The site on this target poses a mixed chemical problem. Lysines crowd a helical surface, acids sit among them, and greasy side chains lie close by. A binder has to answer the positive charge without bringing its own acids too near the target's, and it also has to cover the nonpolar patches with side chains that fit. The target is 4a-hydroxytetrahydrobiopterin dehydratase from a yeast of the Saccharomycetales, and the chain shown may be one domain of it. The binder is an antibody Fv, with a heavy chain (VH) and a light chain (VL).

Every structure and every ranking below is a prediction that rests on a modelled interface, not a measurement. Residues are numbered sequentially along each chain shown.

Target sequence: MINKISKIPPIKLTSQQITGNLIGLRNWVCKDNNTSISKDFNFKNFEDTWSFLTKISMRSHLIGHHPTIVNTYNKVNLKLTTHDCNGLSDIDFKMAKKFDDYYKNYE

Starting binder: VH: EVQLVESGGGLVQPGRSLRLSCTTSGFTFNVFIISWFRQAPGKGLEWVGFIRMKADDNTAEYAAFVKGRFTISRDDSRSIAYLQMTSLKPEDTAVYYCSRMTMVFMKVDYWGQGTLVTVSS VL: DILMTQTPLSLSVTPGQPASISCKSSQSLADWIGFIYLYWYLQKPGQSPQLLIYEASDRASGVPERFSGSGSGTDFTLKIRRVEAEDVGVYYCMQTKQTPFTFGQGTKVEIK

Modelled complex:
Amino acid sequence: MINKISKIPPIKLTSQQITGNLIGLRNWVCKDNNTSISKDFNFKNFEDTWSFLTKISMRSHLIGHHPTIVNTYNKVNLKLTTHDCNGLSDIDFKMAKKFDDYYKNYE
Amino acid sequence: EVQLVESGGGLVQPGRSLRLSCTTSGFTFNVFIISWFRQAPGKGLEWVGFIRMKADDNTAEYAAFVKGRFTISRDDSRSIAYLQMTSLKPEDTAVYYCSRMTMVFMKVDYWGQGTLVTVSS
Amino acid sequence: DILMTQTPLSLSVTPGQPASISCKSSQSLADWIGFIYLYWYLQKPGQSPQLLIYEASDRASGVPERFSGSGSGTDFTLKIRRVEAEDVGVYYCMQTKQTPFTFGQGTKVEIK
Repeated sequence: MINKISKIPPIKLTSQQITGNLIGLRNWVCKDNNTSISKDFNFKNFEDTWSFLTKISMRSHLIGHHPTIVNTYNKVNLKLTTHDCNGLSDIDFKMAKKFDDYYKNYE
Repeated sequence: EVQLVESGGGLVQPGRSLRLSCTTSGFTFNVFIISWFRQAPGKGLEWVGFIRMKADDNTAEYAAFVKGRFTISRDDSRSIAYLQMTSLKPEDTAVYYCSRMTMVFMKVDYWGQGTLVTVSS
Repeated sequence: DILMTQTPLSLSVTPGQPASISCKSSQSLADWIGFIYLYWYLQKPGQSPQLLIYEASDRASGVPERFSGSGSGTDFTLKIRRVEAEDVGVYYCMQTKQTPFTFGQGTKVEIK
């Protein structure tokens, strides 16, 4: 059973807001005409990769906000967007930061 | 390199007005919130207020003790923020700092060197 | 308003020894996503504050590894593994979860 917290509907960020918030992230880039952000992650081995993906999956489920995940062996691409606003919201940036925090243990 | 430089401080009598400037360089000014802080001599740090970006209609918020007397503004074309102080009191004596802040993370990462405002007879 | 309480207010430390500073907030500094709005600053004598730790535990660029931050909710700690002479000054915690932004009282760190 999913335990989701009621939340305020997301508000689409402007290009100005997106630019300012990307400065605070490492190696996340805009995609899809500024409607998503994406980052590539590399790992030592598959065990570390799947450990990371497990953390990502649990956090995404808890928040109710899921990235697109593409994985091959020790490489992961994560893409975040907010479908409800057809663009980027504060949730995307905060989730990106959290994923970066998880990744610090594998660098 | 990111720089913020405050100017306009000095000695002023109670009841008078003073405008501080925060001149910035080395970053894209118009995508950051600008926040003002102060520190009375020998005392701790205190938040004064901030001004948001044009995307948020340049709205400002202030600490309760300065609301109504101080106004923060910004000029994105010149990359300068201002703190207009009126009805100054001796308890406003402090070093005033400007800093930059991000919207979503609310991170205050760079501070200026400060400008001293002394309010006394 | 969120009250921030630092302890101790003063530390005298032998060079090379560890130091630990506590910061306690009157309410949680996490939002519903779990993002933590807690920051640590060092103000060296005669200087403006400089960011040491952001988001409770991340070192700012150029900050030595001997500095570490930890904690969640309402209880936060800054540690200096081996204090050096250049670490003297006043350390402040600050919250930006809500306005007014508030600081701890400061912890003065001195070398004895």

In the starting model, VH loops cover target residues Q16 to N21 and reach F93, while VL loops meet I63, I91 and the lysines K94, K97 and K104. This design is the first template. Each mutant is compared with the current template, which changes only when a mutant ranks higher.

## Mutant 1: VH F105Y + VL G34K

With F105Y in CDR-H3 and G34K in CDR-L1, the mutant ranks far lower than the template. In the template, VH F105 packs against target L25, F93, K94 and K97, while VL G34 has no steady contact. The mutant's model is too uncertain to show where either new side chain goes. One plausible cause is that K34 adds positive charge to a lysine-rich site, but the edits are not separated.

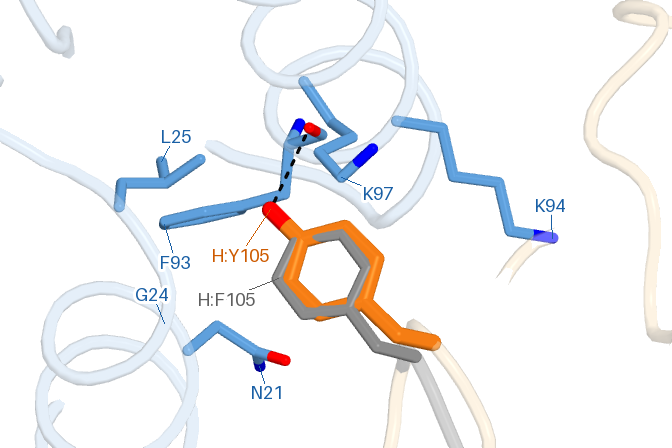
VH F105Y near target L25, F93, K94 and K97, with the old side chain gray, the new one orange and the target's residues blue. These views use one predicted model apiece and draw its polar contacts as dashes; only those that persist from model to model count as bonds in the text.

## Mutant 2: VH V104Q + VL D58Q

Joining V104Q in CDR-H3 to D58Q in CDR-L2 gives a mutant that is predicted to bind much more weakly. VH V104 packs on target N21, D90 and K94, and its backbone H-bonds to N21. VL D58 forms salt bridges with K97 and K104 but lies close to the acid D101. No reliable new contacts can be read. Glutamine puts a polar group where a small nonpolar one sat, which may be part of the cost.

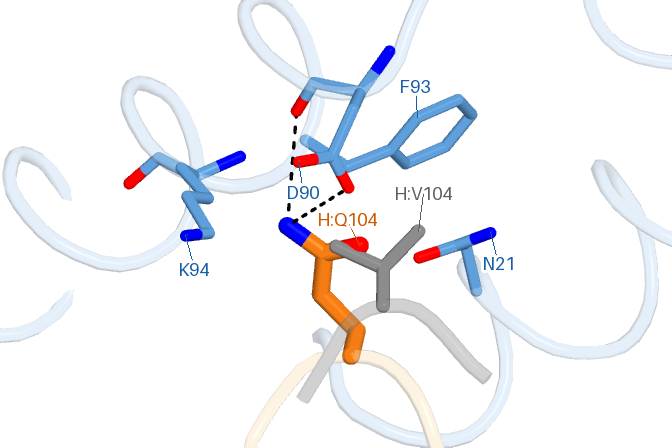
VH V104Q near target N21, D90, F93 and K94.

## Mutant 3: VH V104F + VL Y37W

This mutant keeps position 104 nonpolar but larger, with V104F, and adds Y37W in CDR-L1; it ranks far lower. The template's V104 contacts N21, D90 and K94, and VL Y37 H-bonds to K94. The new placements are unresolved. Phenylalanine is much bulkier than valine, so crowding is a reasonable suspicion, though Y37W could equally be responsible.

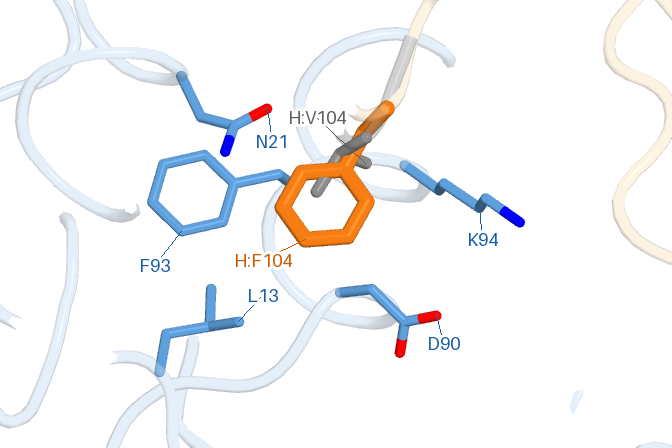
VH V104F near target L13, N21, D90, F93 and K94.

## Mutant 4: VH F105L + VL I33L

F105L and I33L, in CDR-H3 and CDR-L1, together make a mutant that ranks plainly lower, though not drastically so. Here the contacts can be read. VH L105 keeps K97 but loses L25, F93 and K94. VL L33 still packs on I63 and K94 but loses I91 and the backbone H-bond to R59. VL F35 picks up K97 and K98, which does not make up the difference. Leucine is smaller than phenylalanine and has no aromatic ring, which probably explains the reduced coverage at 105.

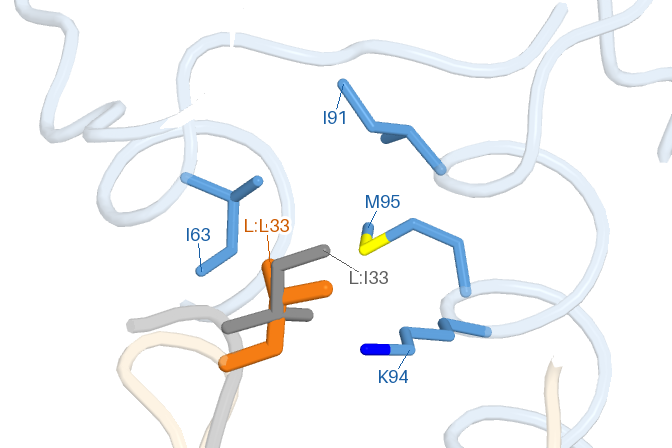
VL I33L near target I63, I91, K94 and M95.

## Mutant 5: VH V104D + VL W32Y

The pair V104D and W32Y, the latter in CDR-L1, is predicted to bind far more weakly. V104 covers N21, D90 and K94 in the template, and VL W32 packs on K7, I63 and I91. The mutant's contacts are not dependable. An acid at VH 104 would sit near the target's own acid D90, a likely source of repulsion.

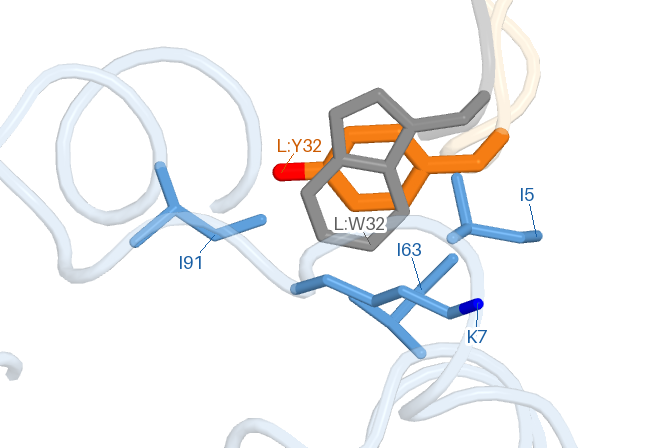
VL W32Y near target I5, K7, I63 and I91.

## Mutant 6: VH V31S + VL W32Y

V31S in CDR-H1 joins the same W32Y, and this mutant ranks about level with the template, which therefore stays. The side chain of VH S31 H-bonds to the backbone of Q16 and still touches T19, but contact with G20 passes to VH F32, and VH N30 loses its backbone H-bond to Q16. VL Y32 trades K7, I63 and I91 for I5. Gains and losses seem to balance. Because W32Y is tolerated here, V104D becomes the likelier culprit in the previous mutant.

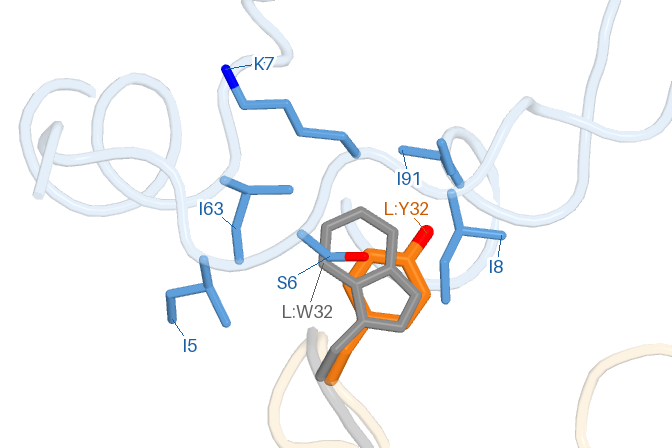
VL W32Y near target I5, K7, I63 and I91.

## Mutant 7: VH V104P + VL G34R

V104P in CDR-H3, combined with G34R in CDR-L1, yields a mutant that ranks far lower. The template's V104 uses its backbone to H-bond to N21, while G34 makes no steady contact. Neither new residue is placed with confidence. Proline restricts the backbone, so it may disturb that H-bond; arginine also adds positive charge near lysines, and the two effects cannot be told apart.

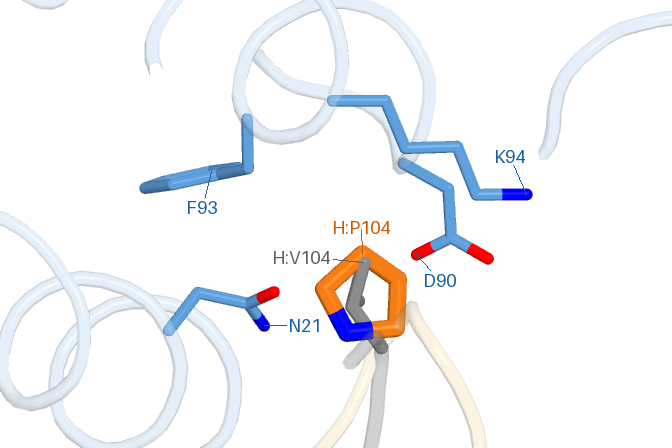
VH V104P near target N21, D90, F93 and K94.

## Mutant 8: VH M103S + VL D58N

M103S in CDR-H3 and D58N in CDR-L2 give a mutant that is predicted to bind more tightly, so it becomes the template. VH M103 packed on Q17; S103 H-bonds to N21 instead. VL D58 gives up its salt bridges with K97 and K104, and N58 H-bonds to K104. VL E55 now packs on K97, while VL I33 loses I63. Removing the negative charge beside D101 may help, but the edits share the credit.

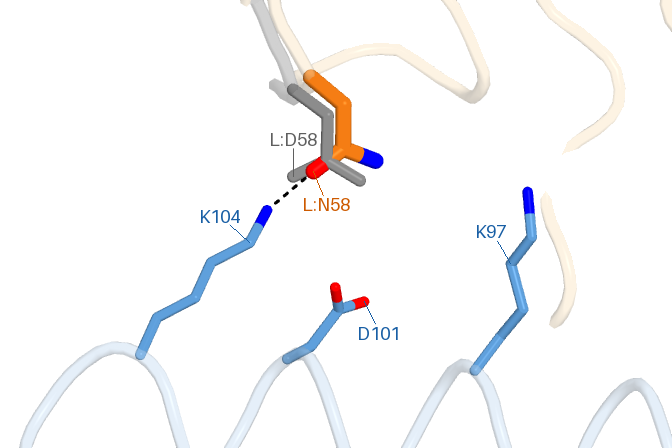
VL D58N near target K97, D101 and K104.

## Mutant 9: VH V31Y + VL W32P

On the new template, V31Y and W32P make a mutant that ranks far lower. VH Y31 keeps the packing on Q16, T19 and G20. VL P32 is different: the tryptophan's contacts with K4, I63 and I91 give way to one with I5, although VL I33 regains I63. The lost aromatic surface at VL 32 is the more visible change, though tyrosine's extra bulk at VH 31 is not cleared.

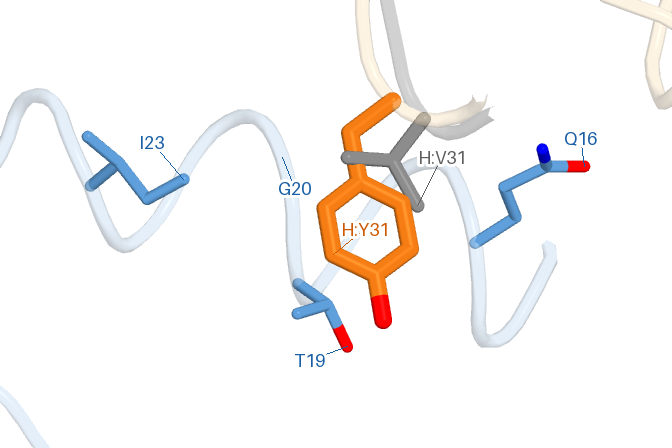
VH V31Y near target Q16, T19, G20 and I23.

## Mutant 10: VH S103F + VH V104Y

Two neighbours in CDR-H3 change at once, S103F and V104Y, and the mutant is predicted to bind much more weakly. In the template, S103 H-bonds to N21, and V104 packs on L13, N21, D90 and K94 with a backbone H-bond to N21. The new arrangement cannot be trusted. Two large aromatic rings replacing two small side chains may simply be too much bulk.

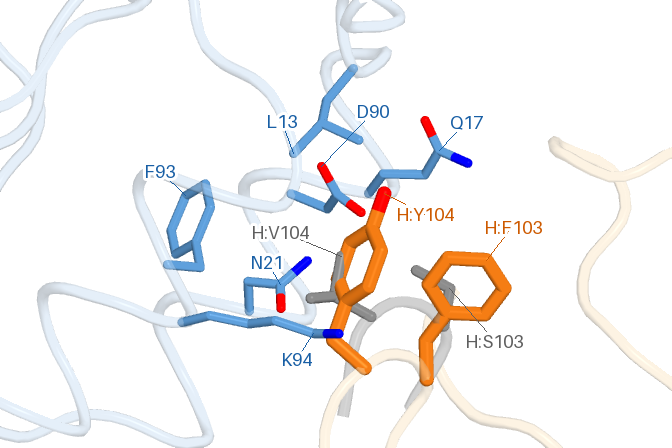
VH S103F and V104Y near target L13, Q17, N21, D90, F93 and K94.

## Mutant 11: VH N30S + VL F35D

N30S in CDR-H1 and F35D in CDR-L1 produce a mutant that ranks far lower. VH N30 offers a backbone H-bond to Q16, and VL F35 packs on K94. The mutant's contacts are unclear. Aspartate could in principle attract K94, yet it removes the aromatic surface; that loss may matter more, but the model cannot show it.

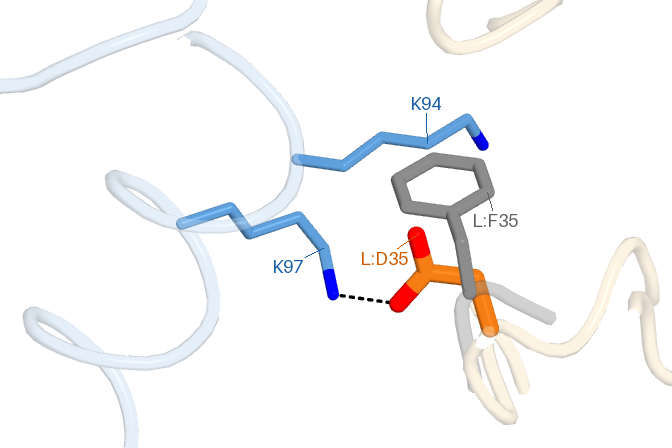
VL F35D near target K94 and K97.

## Mutant 12: VL I33V + VL Y37H

Both edits, I33V and Y37H, fall in CDR-L1, and the mutant is predicted to bind far more weakly. VL I33 packs on I91 and K94, and Y37 H-bonds to K94. No new contacts are dependable. Valine is only slightly smaller than isoleucine, so the loss of tyrosine beside K94 looks the weightier change, but this is a guess.

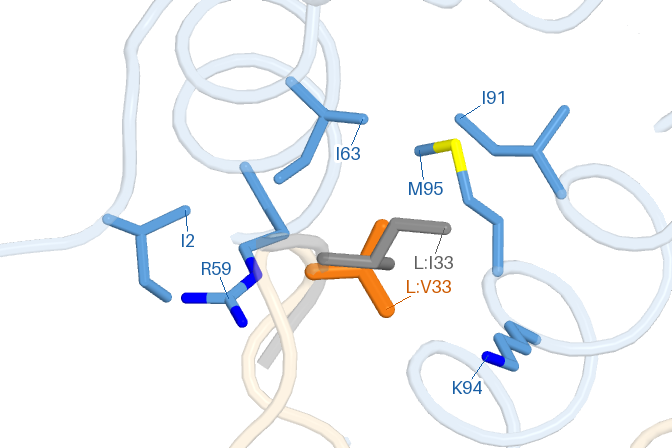
VL I33V near target R59, I63, I91 and K94.

## Mutant 13: VH V31I + VL Y37N

V31I, paired with Y37N, gives another mutant that ranks far lower. VH I31 packs on Q16, T19 and G20 just as valine does. VL N37 makes no steady contact, so the H-bond to K94 is gone, while VL I33 gains I63. The lost tyrosine contact is the clearest candidate for the drop.

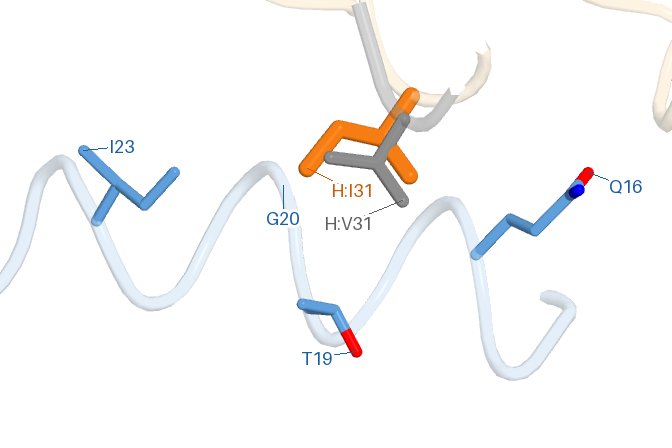
VH V31I near target Q16, T19, G20 and I23.

## Mutant 14: VH T102S + VL Y54V

T102S in CDR-H3 and Y54V in the VL framework make a mutant that ranks higher, and it becomes the template. Neither site holds much: VH T102 only grazes G20 and N21, and S102 only N21, while VL Y54 brushes K97 and V54 makes no steady contact. VL N58 gains an H-bond to D101, but VH K107 now lies near the like-charged K97. These contacts do not clearly explain the improvement.

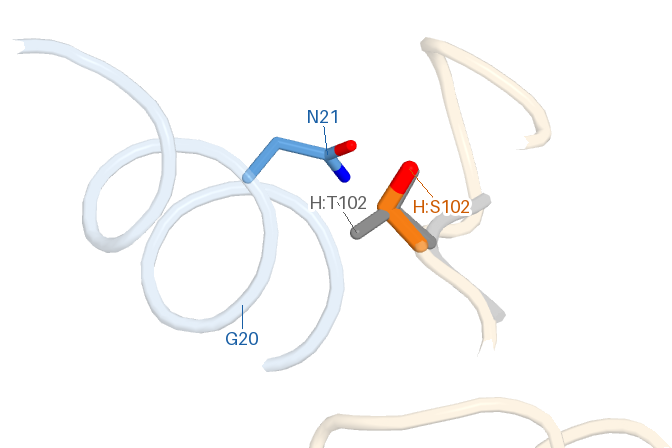
VH T102S near target G20 and N21.

## Mutant 15: VH M53T + VH V104Q

M53T in CDR-H2 accompanies a second test of V104Q, and the mutant is predicted to bind much more weakly. VH M53 packs on Q16 and Q17; V104 packs on L13, N21, D90 and K94 and keeps its backbone H-bond to N21. The new poses are uncertain. Both edits swap nonpolar side chains for polar ones, which may cost packing.

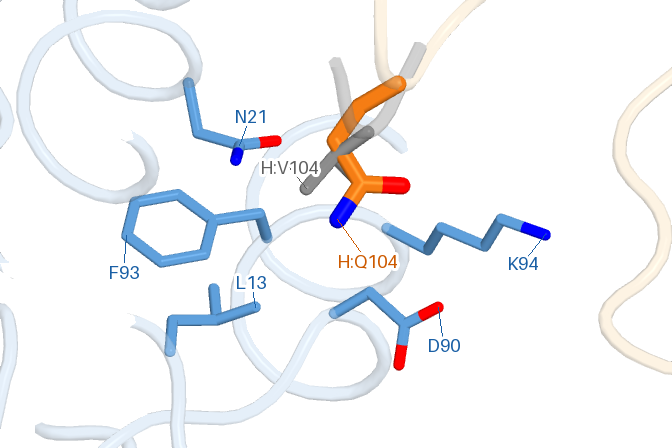
VH V104Q near target L13, N21, D90, F93 and K94.

## Mutant 16: VH N30S + VH M53L

With N30S in CDR-H1 and M53L in CDR-H2, the mutant ranks about the same, and the template is kept. VH S30 retains the backbone H-bond to Q16, and L53 still packs on Q16 and Q17; only VH F105's contact with K94 is lost. Leucine is nonpolar like methionine, which fits the small effect. Since N30S is tolerated here, F35D looks the likelier problem in mutant 11.

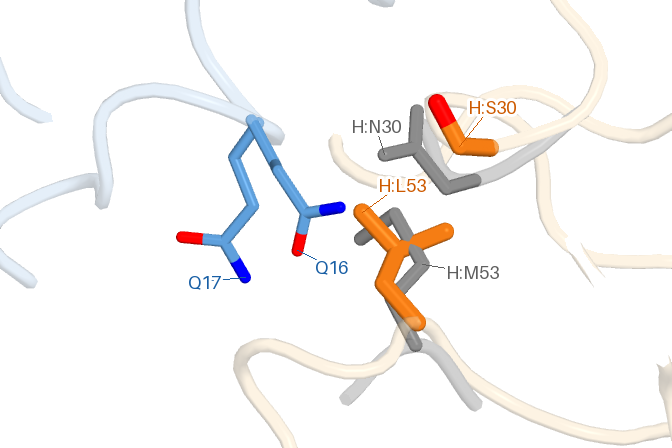
VH N30S and M53L near target Q16 and Q17.

## Mutant 17: VH F105A + VL G34Y

F105A and G34Y, in CDR-H3 and CDR-L1, leave a mutant that ranks far lower. VH F105 packs on L25, F93, K94 and K97, and alanine is too small to cover the same surface. VL G34 has no steady contact to lose, but tyrosine adds bulk there. The new placements are not reliable, so the blame stays shared.

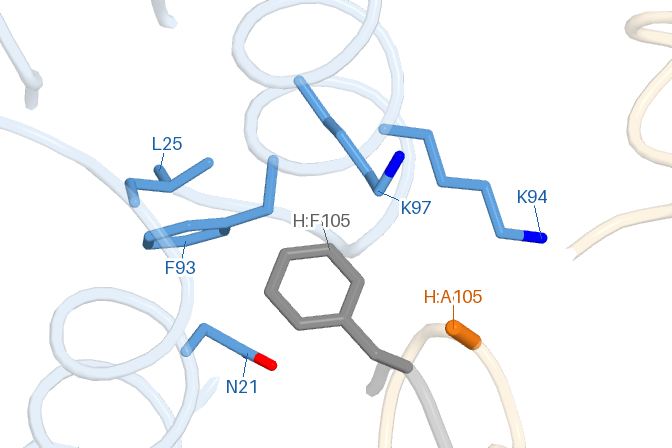
VH F105A near target L25, F93, K94 and K97.

## The best design and what this target wants

The best design is the template set by mutant 14. It carries VH T102S + M103S and VL Y54V + D58N, and it ranks far higher than the start, with a predicted interface of moderate confidence.

Best design: VH: EVQLVESGGGLVQPGRSLRLSCTTSGFTFNVFIISWFRQAPGKGLEWVGFIRMKADDNTAEYAAFVKGRFTISRDDSRSIAYLQMTSLKPEDTAVYYCSRMSSVFMKVDYWGQGTLVTVSS VL: DILMTQTPLSLSVTPGQPASISCKSSQSLADWIGFIYLYWYLQKPGQSPQLLIVEASNRASGVPERFSGSGSGTDFTLKIRRVEAEDVGVYYCMQTKQTPFTFGQGTKVEIK

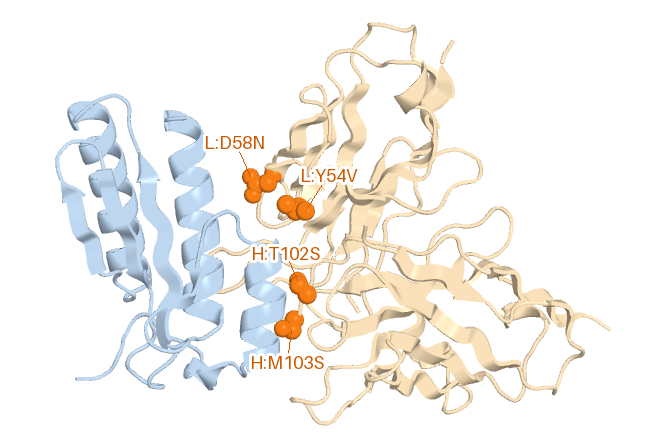
The whole final complex, with the target pale blue, the binder pale orange and the side chains that differ from the start as orange spheres.

The predictions favor a CDR-H3 that keeps valine at VH 104 and phenylalanine at VH 105. At 104, polar, acidic, larger and proline replacements all accompany large drops, so a small nonpolar side chain with an undisturbed backbone seems to suit the space by N21, D90 and K94. At 105, a full aromatic ring covers L25, F93 and the lysines; leucine accompanies a milder loss than tyrosine or alanine. Each of these edits had a partner, so none is proven alone.

Around K94, the predictions favor keeping VL Y37 for its H-bond and VL F35 for its packing. VL W32 is best left aromatic: tyrosine is tolerated in one pairing, whereas proline accompanies a large drop. VL G34 is safest unchanged, since lysine, arginine and tyrosine there all appear in poor mutants, though always beside a risky CDR-H3 edit.

Near K97, D101 and K104, a neutral asparagine at VL 58 belongs to a better-ranked pair, while VL E55 still answers K97 with its charge. The edge at Q16 and Q17 is more forgiving: VH 30 accepts serine, and VH 53 accepts leucine in place of methionine. Serine at VH 103 is part of an improvement, and a bulky phenylalanine there is part of a failure. What to avoid, then, is added bulk or charge in the middle of CDR-H3, extra positive charge facing the lysines, and the loss of aromatic side chains that cover them.